Interviewer: What is the target?

Designer: Spo0A, the sporulation initiation factor, from Erysipelotrichaceae, possibly just one domain of it. The binder is an antibody Fv with a heavy chain (HC) and a light chain (LC).

Interviewer: And the site?

Designer: A mostly helical surface rich in acidic residues, with a few hydrophobic side chains among them. All structures, and all gains, losses and ties, are computed estimates rather than measurements.

Interviewer: The target sequence is: MEDVIMQQIVNIIAKDENRREEEVYQDMCVAIDCAYDHEDASIREQWRKIPHAQDKPTPQEVIAYFADNLQVHSNVRNFQK

The starting design, numbered sequentially along each chain, is: VH: QVQLVQSEAEVKKPGSSVKVSCKASGGTSNTPIDSWVRQAPGQGLEWMGGIYPNSGRTNYAQKFQGRVTITADKSTSTAYMELSSLRSEDTAVYYCARLVYIIDSDRAIQFVYWGQGTLVTVSS VL: DIQMTQSPSSLSASVGDRVTITCRASQSIIYSLNWYQQKPGKAPKLLIYAASNLQSGVPSRFSGSGSGTDFTLTISSLQPEDFATYYCQQQYSSIYTFGQGTKVEIK

In silico complex, binder last:
Amino acid sequence: MEDVIMQQIVNIIAKDENRREEEVYQDMCVAIDCAYDHEDASIREQWRKIPHAQDKPTPQEVIAYFADNLQVHSNVRNFQK
Amino acid sequence: QVQLVQSEAEVKKPGSSVKVSCKASGGTSNTPIDSWVRQAPGQGLEWMGGIYPNSGRTNYAQKFQGRVTITADKSTSTAYMELSSLRSEDTAVYYCARLVYIIDSDRAIQFVYWGQGTLVTVSS
Amino acid sequence: DIQMTQSPSSLSASVGDRVTITCRASQSIIYSLNWYQQKPGKAPKLLIYAASNLQSGVPSRFSGSGSGTDFTLTISSLQPEDFATYYCQQQYSSIYTFGQGTKVEIK
């Protein structure tokens, strides 16, 4: 269910950027890993506010968090970077 | 280029503890994730646990929860894995492994670097 | 912990054969799957990351596919240096579980 929505989002981004879905999803996961253990503690603290079922947030959880906080468009673009 | 050098092989008695070190040299600023993986003779790879080097946060496989402790000393670029209450089935080669991300042309590329392995033998 | 099940546990093949190894996750891991090669007495070597991305220096006869729970490693034309044990590993959670391995032997 969440995976279906996530695959739709990844598909849209991949088409828009002319990239493979696997690369797009990998970039999201890497961005989260880098932010979650960022050398700057203030960045780590921001990302730890994102609810997560496991030991770190998934791309699905990050997108859901920002969608609920009415910051979806600007934060989704930054997330991809 | 990252190089990981592990401490020497050890022979331990049941019920004791072992602490294996892994010293990194060379490297990258991209946030590595350090893992410990073991392999018993003739068996497969078994992920034990990992540490985020900046925060020091650890994650352990359920099988090892309560017996394994992973630490890191950033000032010496050395990670440690300590396994307590050793049993004969803990006889294995213990590897440290470092996951590294490289950003190339706005793509994330993975590299994994491995230590040489440390044989720990548990026998009475 | 997410369980990873490889099939087959071992196989025998000849040089030039097409070899297919499968890996199944106990839950969806989307694309977060790596493949490793290990030869006796050596540390494992990363072949493929994120299901289908070939690592630098890995021959193009290796390919990966799949998403969700079912993944495949394919060697299109087996070479003598490819006789080894192959492992999948998930990176979806921070508990980076390996499959049990698939030994590829000479027939």
């Amino acid at each position: 269910m969440e995976d279906v929505i996530m695959q739709q989002i990844v598909n849209i981004i991949a088409k828009d950027e002319n990239r493979r879905e696997e690369e797009v999803y990998q970039d999201m996961c890497v961005a989260i890993d880098c932010a979650y253990d960022h050398e700057d503690a203030s960045i780590r603290e921001q990302w730890r506010k994102i609810p997560h079922a496991q030991d770190k947030p998934t791309p699905q959880e990050v997108i859901a968090y920002f969608a609920d906080n009415l910051q979806v468009h600007s934060n989704v673009r930054n997330f991809q970077k | 280029q990252v190089q990981l050098v592990q401490s020497e092989a050890e022979v331990k008695k049941p019920g004791s503890s072992v602490k294996v070190s892994c010293k990194a040299s060379g490297g990258t600023s991209n946030t590595p994730i350090d893992s410990w993986v073991r392999q018993a003779p003739g068996q497969g790879l078994e992920w034990m646990g990992g540490i985020y080097p900046n925060s020091g946060r650890t994650n352990y496989a359920q099988k090892f929860q309560g017996r394994v402790t992973i630490t890191a000393d950033k000032s010496t670029s050395t990670a440690y894995m300590e396994l307590s209450s050793l049993r004969s089935e803990d006889t294995a080669v213990y590897y440290c492994a470092r996951l590294v991300y490289i950003i190339d042309s706005d793509r994330a590329i993975q590299f994994v670097y491995w230590g040489q392995g440390t044989l720990v033998t548990v026998s009475s | 912990d997410i369980q990873m099940t490889q099939s087959p546990s071992s196989l025998s093949a000849s040089v030039g054969d097409r070899v297919t190894i499968t890996c199944r996750a106990s839950q969806s891991i989307i694309y977060s799957l790596n493949w490793y090669q290990q030869k006796p007495g050596k540390a494992p070597k990363l072949l493929i990351y994120a299901a289908s991305n070939l690592q630098s220096g890995v021959p193009s006869r290796f390919s990966g596919s799949g998403s969700g729970t079912d993944f495949t490693l394919t060697i299109s034309s087996l070479q003598p240096e490819d006789f080894a044990t192959y492992y999948c590993q998930q990176q979806y959670s921070s508990i980076y579980t390996f499959g049990q391995g698939t030994k590829v032997e000479i027939k």

What comes of HC Y52K with LC I30F and N53L?

Designer: Predicted affinity rises, making this the working design. LC Phe30 keeps the target's Asp3 and Tyr25 and also reaches Met6 and Gln60. LC Leu53 trades a hydrogen bond to Arg20 for packing against Arg20, Glu22 and Glu23, while HC Lys52 lies against Asp37, as tyrosine did. Broader packing may help, but no replacement is isolated.

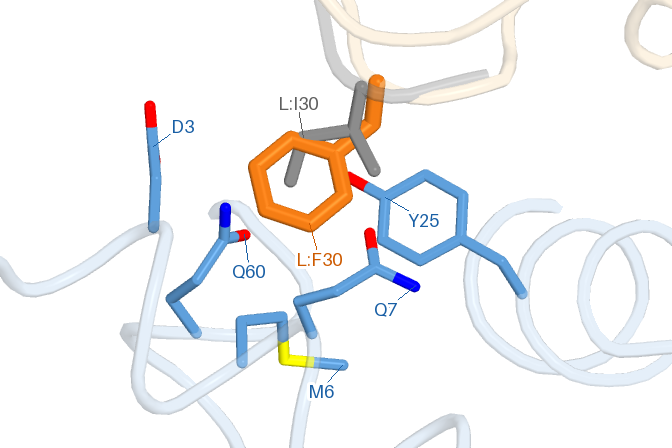
LC I30F beside Asp3, Met6, Tyr25 and Gln60, with the old side chain gray, the new one orange and target residues blue. Dashes in these pictures mark polar contacts in a single prediction; the description keeps to bonds found in a majority of the models.

Interviewer: Next, HC I102F and LC F30L?

Designer: This is expected to be a weaker binder. LC Leu30 picks up the target's Gln7 but gives up Met6 and Gln60, perhaps covering that patch less well than a ring. HC Ile102 only grazed Val30, and phenylalanine finds no lasting partner.

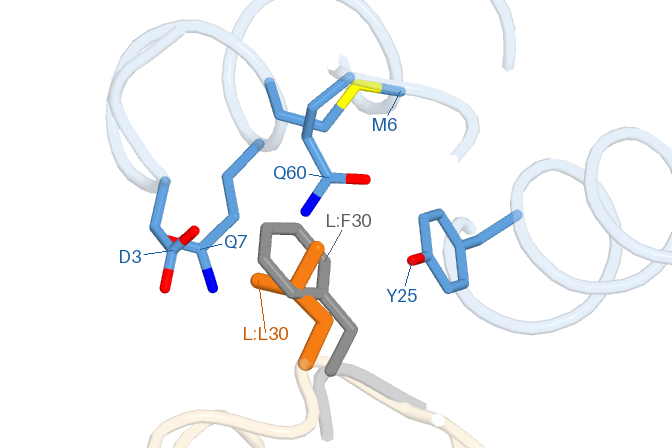
LC F30L near target Asp3, Met6, Gln7, Tyr25 and Gln60.

Interviewer: What about LC F30Q and S32D?

Designer: Predicted affinity falls sharply, and no reliable binding arrangement emerges. Glutamine removes the ring from the target's Met6 and Tyr25, and aspartate puts a charge where serine brushed Tyr25 and Cys29. Either could be costly beside such nonpolar groups.

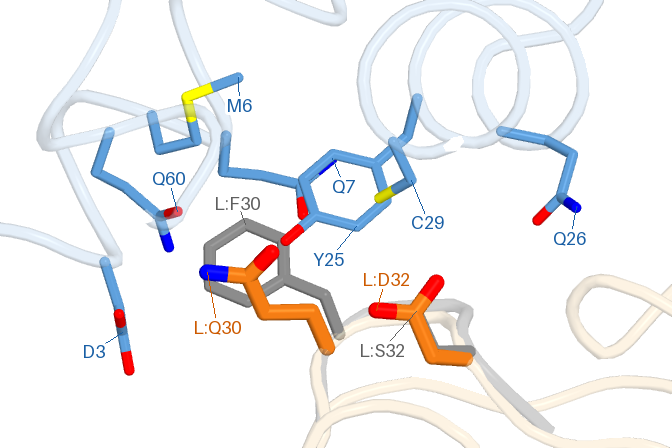
LC F30Q and S32D overlaid on the earlier pose, near target Met6, Tyr25 and Cys29.

Interviewer: And HC I103Y with LC I95L?

Designer: The pair gives what is expected to be a stronger binder, and both are kept. The local contacts hardly explain it: HC Tyr103 retains the target's Val30 but loses Ala31 and Cys34, and LC Leu95 merely comes close to Asp55. The benefit may be indirect, as hydrogen bonds form from HC Tyr101 to Asp33 and HC Gln110 to Gln26.

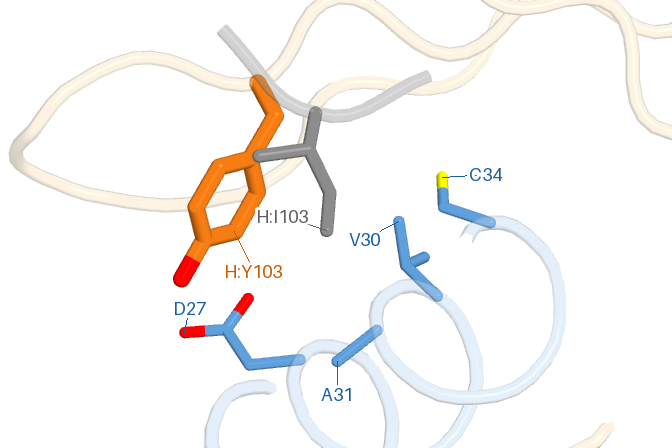
HC I103Y near target Val30, Ala31 and Cys34.

Interviewer: How does HC Y101V fare with LC S32Y and S93N?

Designer: Predicted affinity falls steeply, leaving no trustworthy model of the complex. HC Tyr101 rested on the target's Val30 and hydrogen-bonded to Asp33, and valine lacks both its reach and its hydroxyl. LC Tyr32 might also crowd Tyr25, and LC Asn93 alters a residue that touched Gln54.

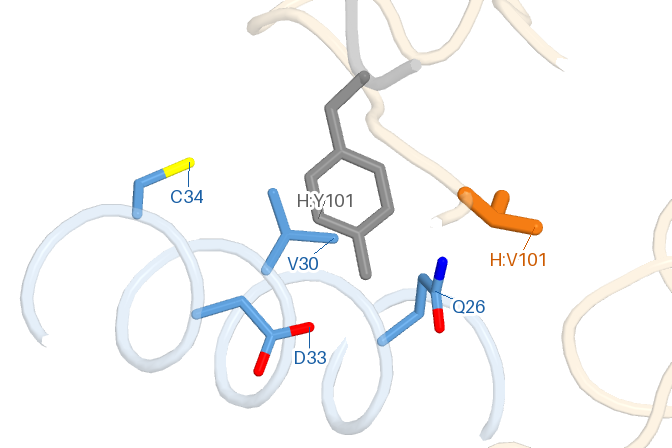
HC Y101V overlaid on the earlier pose, near target Val30 and Asp33.

Interviewer: What happens with LC Y31D and L53T?

Designer: A much weaker binder is expected, with its placement uncertain. LC Tyr31 hydrogen-bonded to the target's Gln7 and Glu21 and lay against Glu22 and Tyr25. Aspartate is far shorter, and those glutamates probably repel it. Threonine also offers less surface where LC Leu53 met Arg20, Glu22 and Glu23.

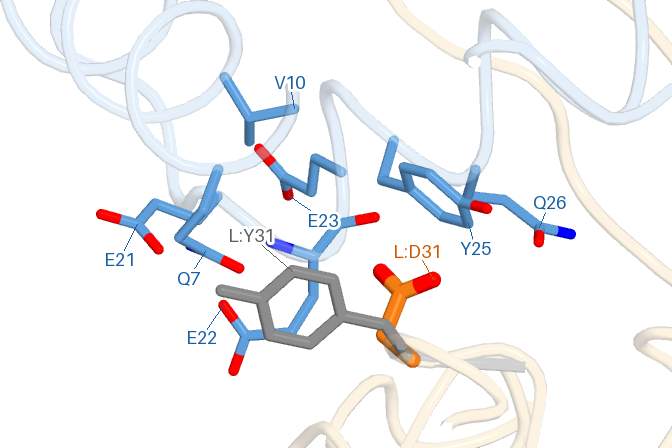
LC Y31D overlaid on the earlier pose, near target Gln7, Glu21, Glu22 and Tyr25.

Interviewer: Take HC Y101F and LC F30N.

Designer: Predicted affinity falls a long way, again without a dependable arrangement. HC Phe101 keeps the ring but has no hydroxyl for the target's Asp33, while LC Asn30 puts a small polar group beside Met6 and Tyr25. This step cannot separate the two losses.

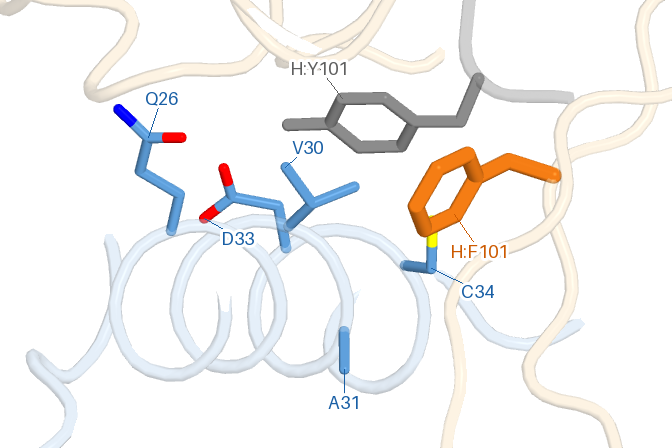
HC Y101F near target Val30 and Asp33.

Interviewer: What do HC P32H and P53L do?

Designer: Predicted affinity rises, and both join the working design. HC His32 settles against the target's Asp33, which proline only skimmed, while Leu53 loses proline's faint contact with Asp37. HC Asn54 lets go of Asp37, but Lys52 and Arg57 now form salt bridges to it. Removing the prolines may let these loops aim their positive charges better.

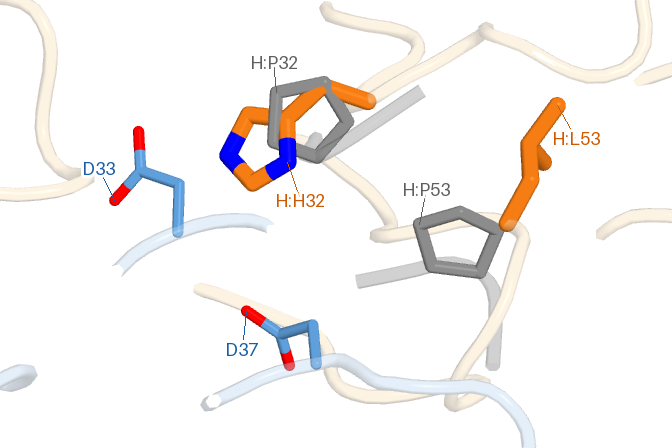
HC P32H and P53L near target Asp33 and Asp37.

Interviewer: And HC S55P with Q110N?

Designer: That is expected to be a far weaker binder. HC Asn110 preserves the hydrogen bond to the target's Gln26, so suspicion leans toward Pro55. It still touches Asp37 and Arg44, but cannot donate serine's hydrogen bond to Asp37 and may distort the loop.

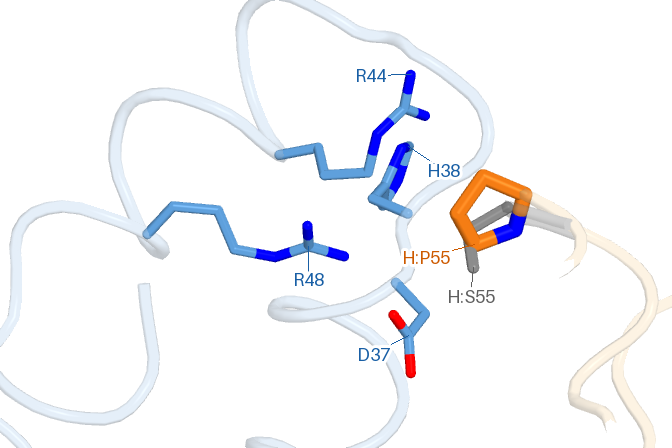
HC S55P near target Asp37 and Arg44.

Interviewer: How about LC F30Y and Y92E?

Designer: Predicted affinity falls. LC Tyr30 adds hydrogen bonds to the target's Asp3 and Gln60, but Glu92 abandons Gln54 and Thr58 for Tyr25, and HC Tyr101 loses Asp33. Extra negative charge near an acidic target may outweigh the new bonds.

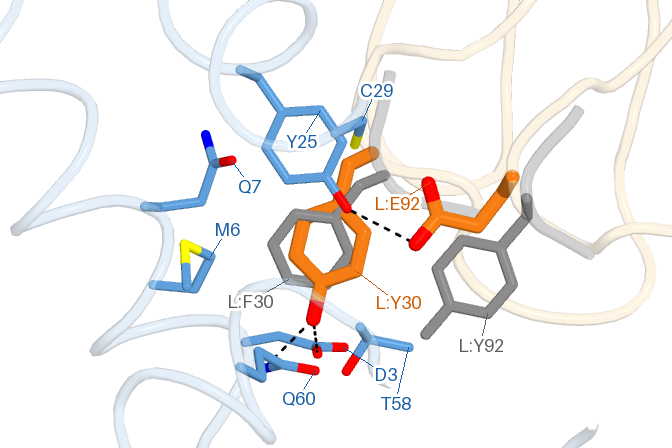
LC F30Y and Y92E near target Asp3, Tyr25, Thr58 and Gln60.

Interviewer: What of LC Y92F and S93T?

Designer: Predicted affinity is about level, so the working design stands. LC Phe92 holds the target's Thr58, though not Gln54, which Thr93 touches as serine did. The tyrosine hydroxyl seems dispensable here. HC Lys52 also loses its salt bridge to Asp37, without an evident net cost.

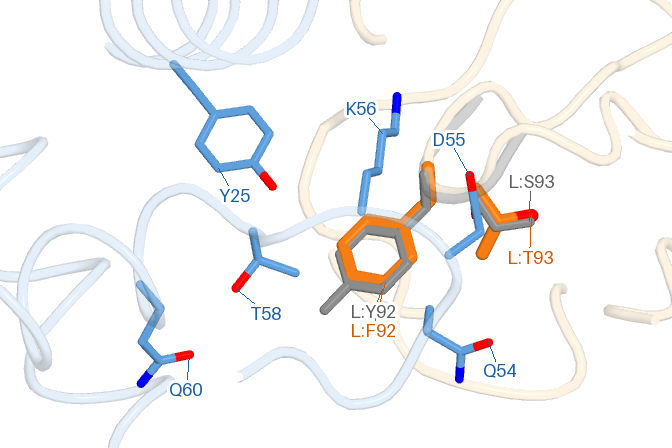
LC Y92F and S93T near target Gln54 and Thr58.

Interviewer: Consider HC R57G and I109E with LC F30I.

Designer: A weaker binder is expected. Glycine gives up HC Arg57's salt bridges to the target's Asp37 and Asp55 and its packing against Tyr36, while LC Ile30 no longer reaches Met6 or Gln7. Both losses plausibly matter. HC residue 109 has no stable target contact either way.

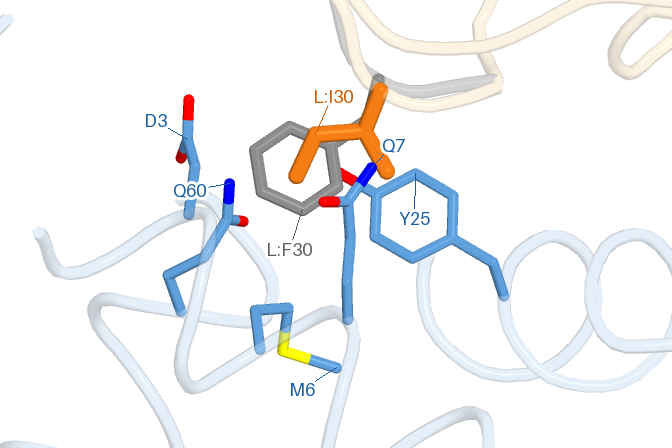
LC F30I near target Asp3, Met6, Gln7 and Tyr25.

Interviewer: And HC Y103L and A108P with LC F30W?

Designer: Predicted affinity barely moves, and none is kept. LC Trp30 covers phenylalanine's patch plus the target's Gln60. HC Leu103 meets Cys34, where tyrosine skimmed Val30 and Ala31. HC Pro108 loses alanine's backbone hydrogen bond to Asp27 but nestles against Glu23, Gln26 and Asp27. Gains and losses may cancel.

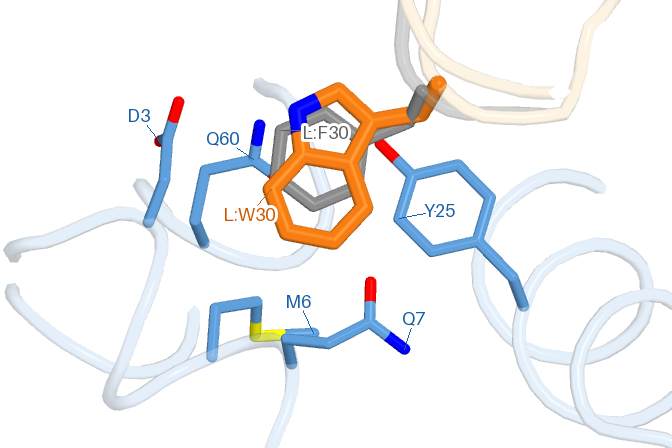
LC F30W near target Asp3, Met6, Gln7, Tyr25 and Gln60.

Interviewer: What follows from HC K52S and Q110R?

Designer: Predicted affinity falls. HC Arg110 still hydrogen-bonds to the target's Gln26, whereas Ser52 touches Asp37 without lysine's salt bridge. The lost charge may contribute, as may the packing that HC His32 and Tyr101 lose at Asp33.

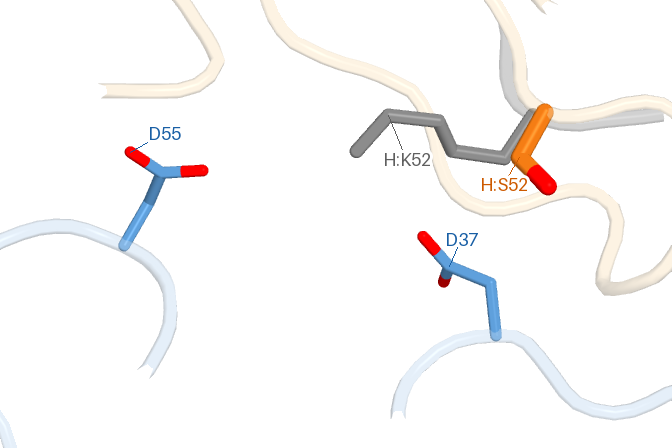
HC K52S near target Asp37 and Asp55.

Interviewer: And HC Y101M with LC S94K?

Designer: This is expected to be a much weaker binder. HC Met101 keeps the target's Val30 but loses Asp33. LC Lys94 gains a salt bridge to Asp37, yet forfeits serine's hydrogen bonds to Asp55 and sits against Lys56. Added positive charge apparently cannot make up for those losses.

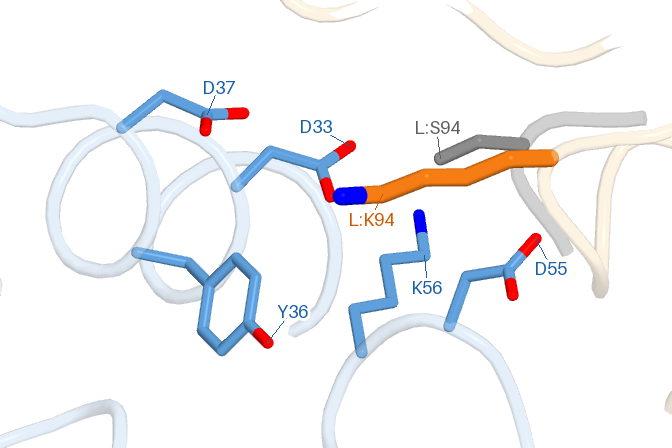
LC S94K near target Asp37, Asp55 and Lys56.

Interviewer: Which design comes out best overall?

Designer: The one carrying HC P32H, Y52K, P53L and I103Y with LC I30F, N53L and I95L. Its modelled interface is confident, and it is expected to be a far stronger binder than the start.

Its sequence is: VH: QVQLVQSEAEVKKPGSSVKVSCKASGGTSNTHIDSWVRQAPGQGLEWMGGIKLNSGRTNYAQKFQGRVTITADKSTSTAYMELSSLRSEDTAVYYCARLVYIYDSDRAIQFVYWGQGTLVTVSS VL: DIQMTQSPSSLSASVGDRVTITCRASQSIFYSLNWYQQKPGKAPKLLIYAASLLQSGVPSRFSGSGSGTDFTLTISSLQPEDFATYYCQQQYSSLYTFGQGTKVEIK

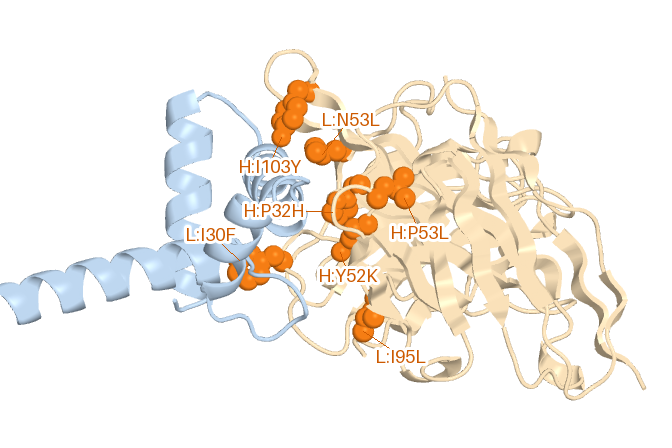
The final complex, with the target pale blue, the binder pale orange and side chains that differ from the start as orange spheres.

Interviewer: So what does this target want?

Designer: The predictions favor aromatic rings at LC 30, over the target's Met6 and Tyr25, and at LC 92, against Thr58. They favor tyrosine where both ring and hydroxyl find partners: HC 101 at Val30 and Asp33, and LC 31 at Tyr25, Gln7 and Glu21. Around Asp37 and Asp55, they favor positive side chains at HC 52 and 57 and small hydrogen-bonding serines at HC 55 and LC 94.

They disfavor smaller side chains at LC 30, acids at LC 31, 32 or 92, proline at HC 55, and replacing HC Tyr101. Since every step combines replacements, each position's share remains an inference.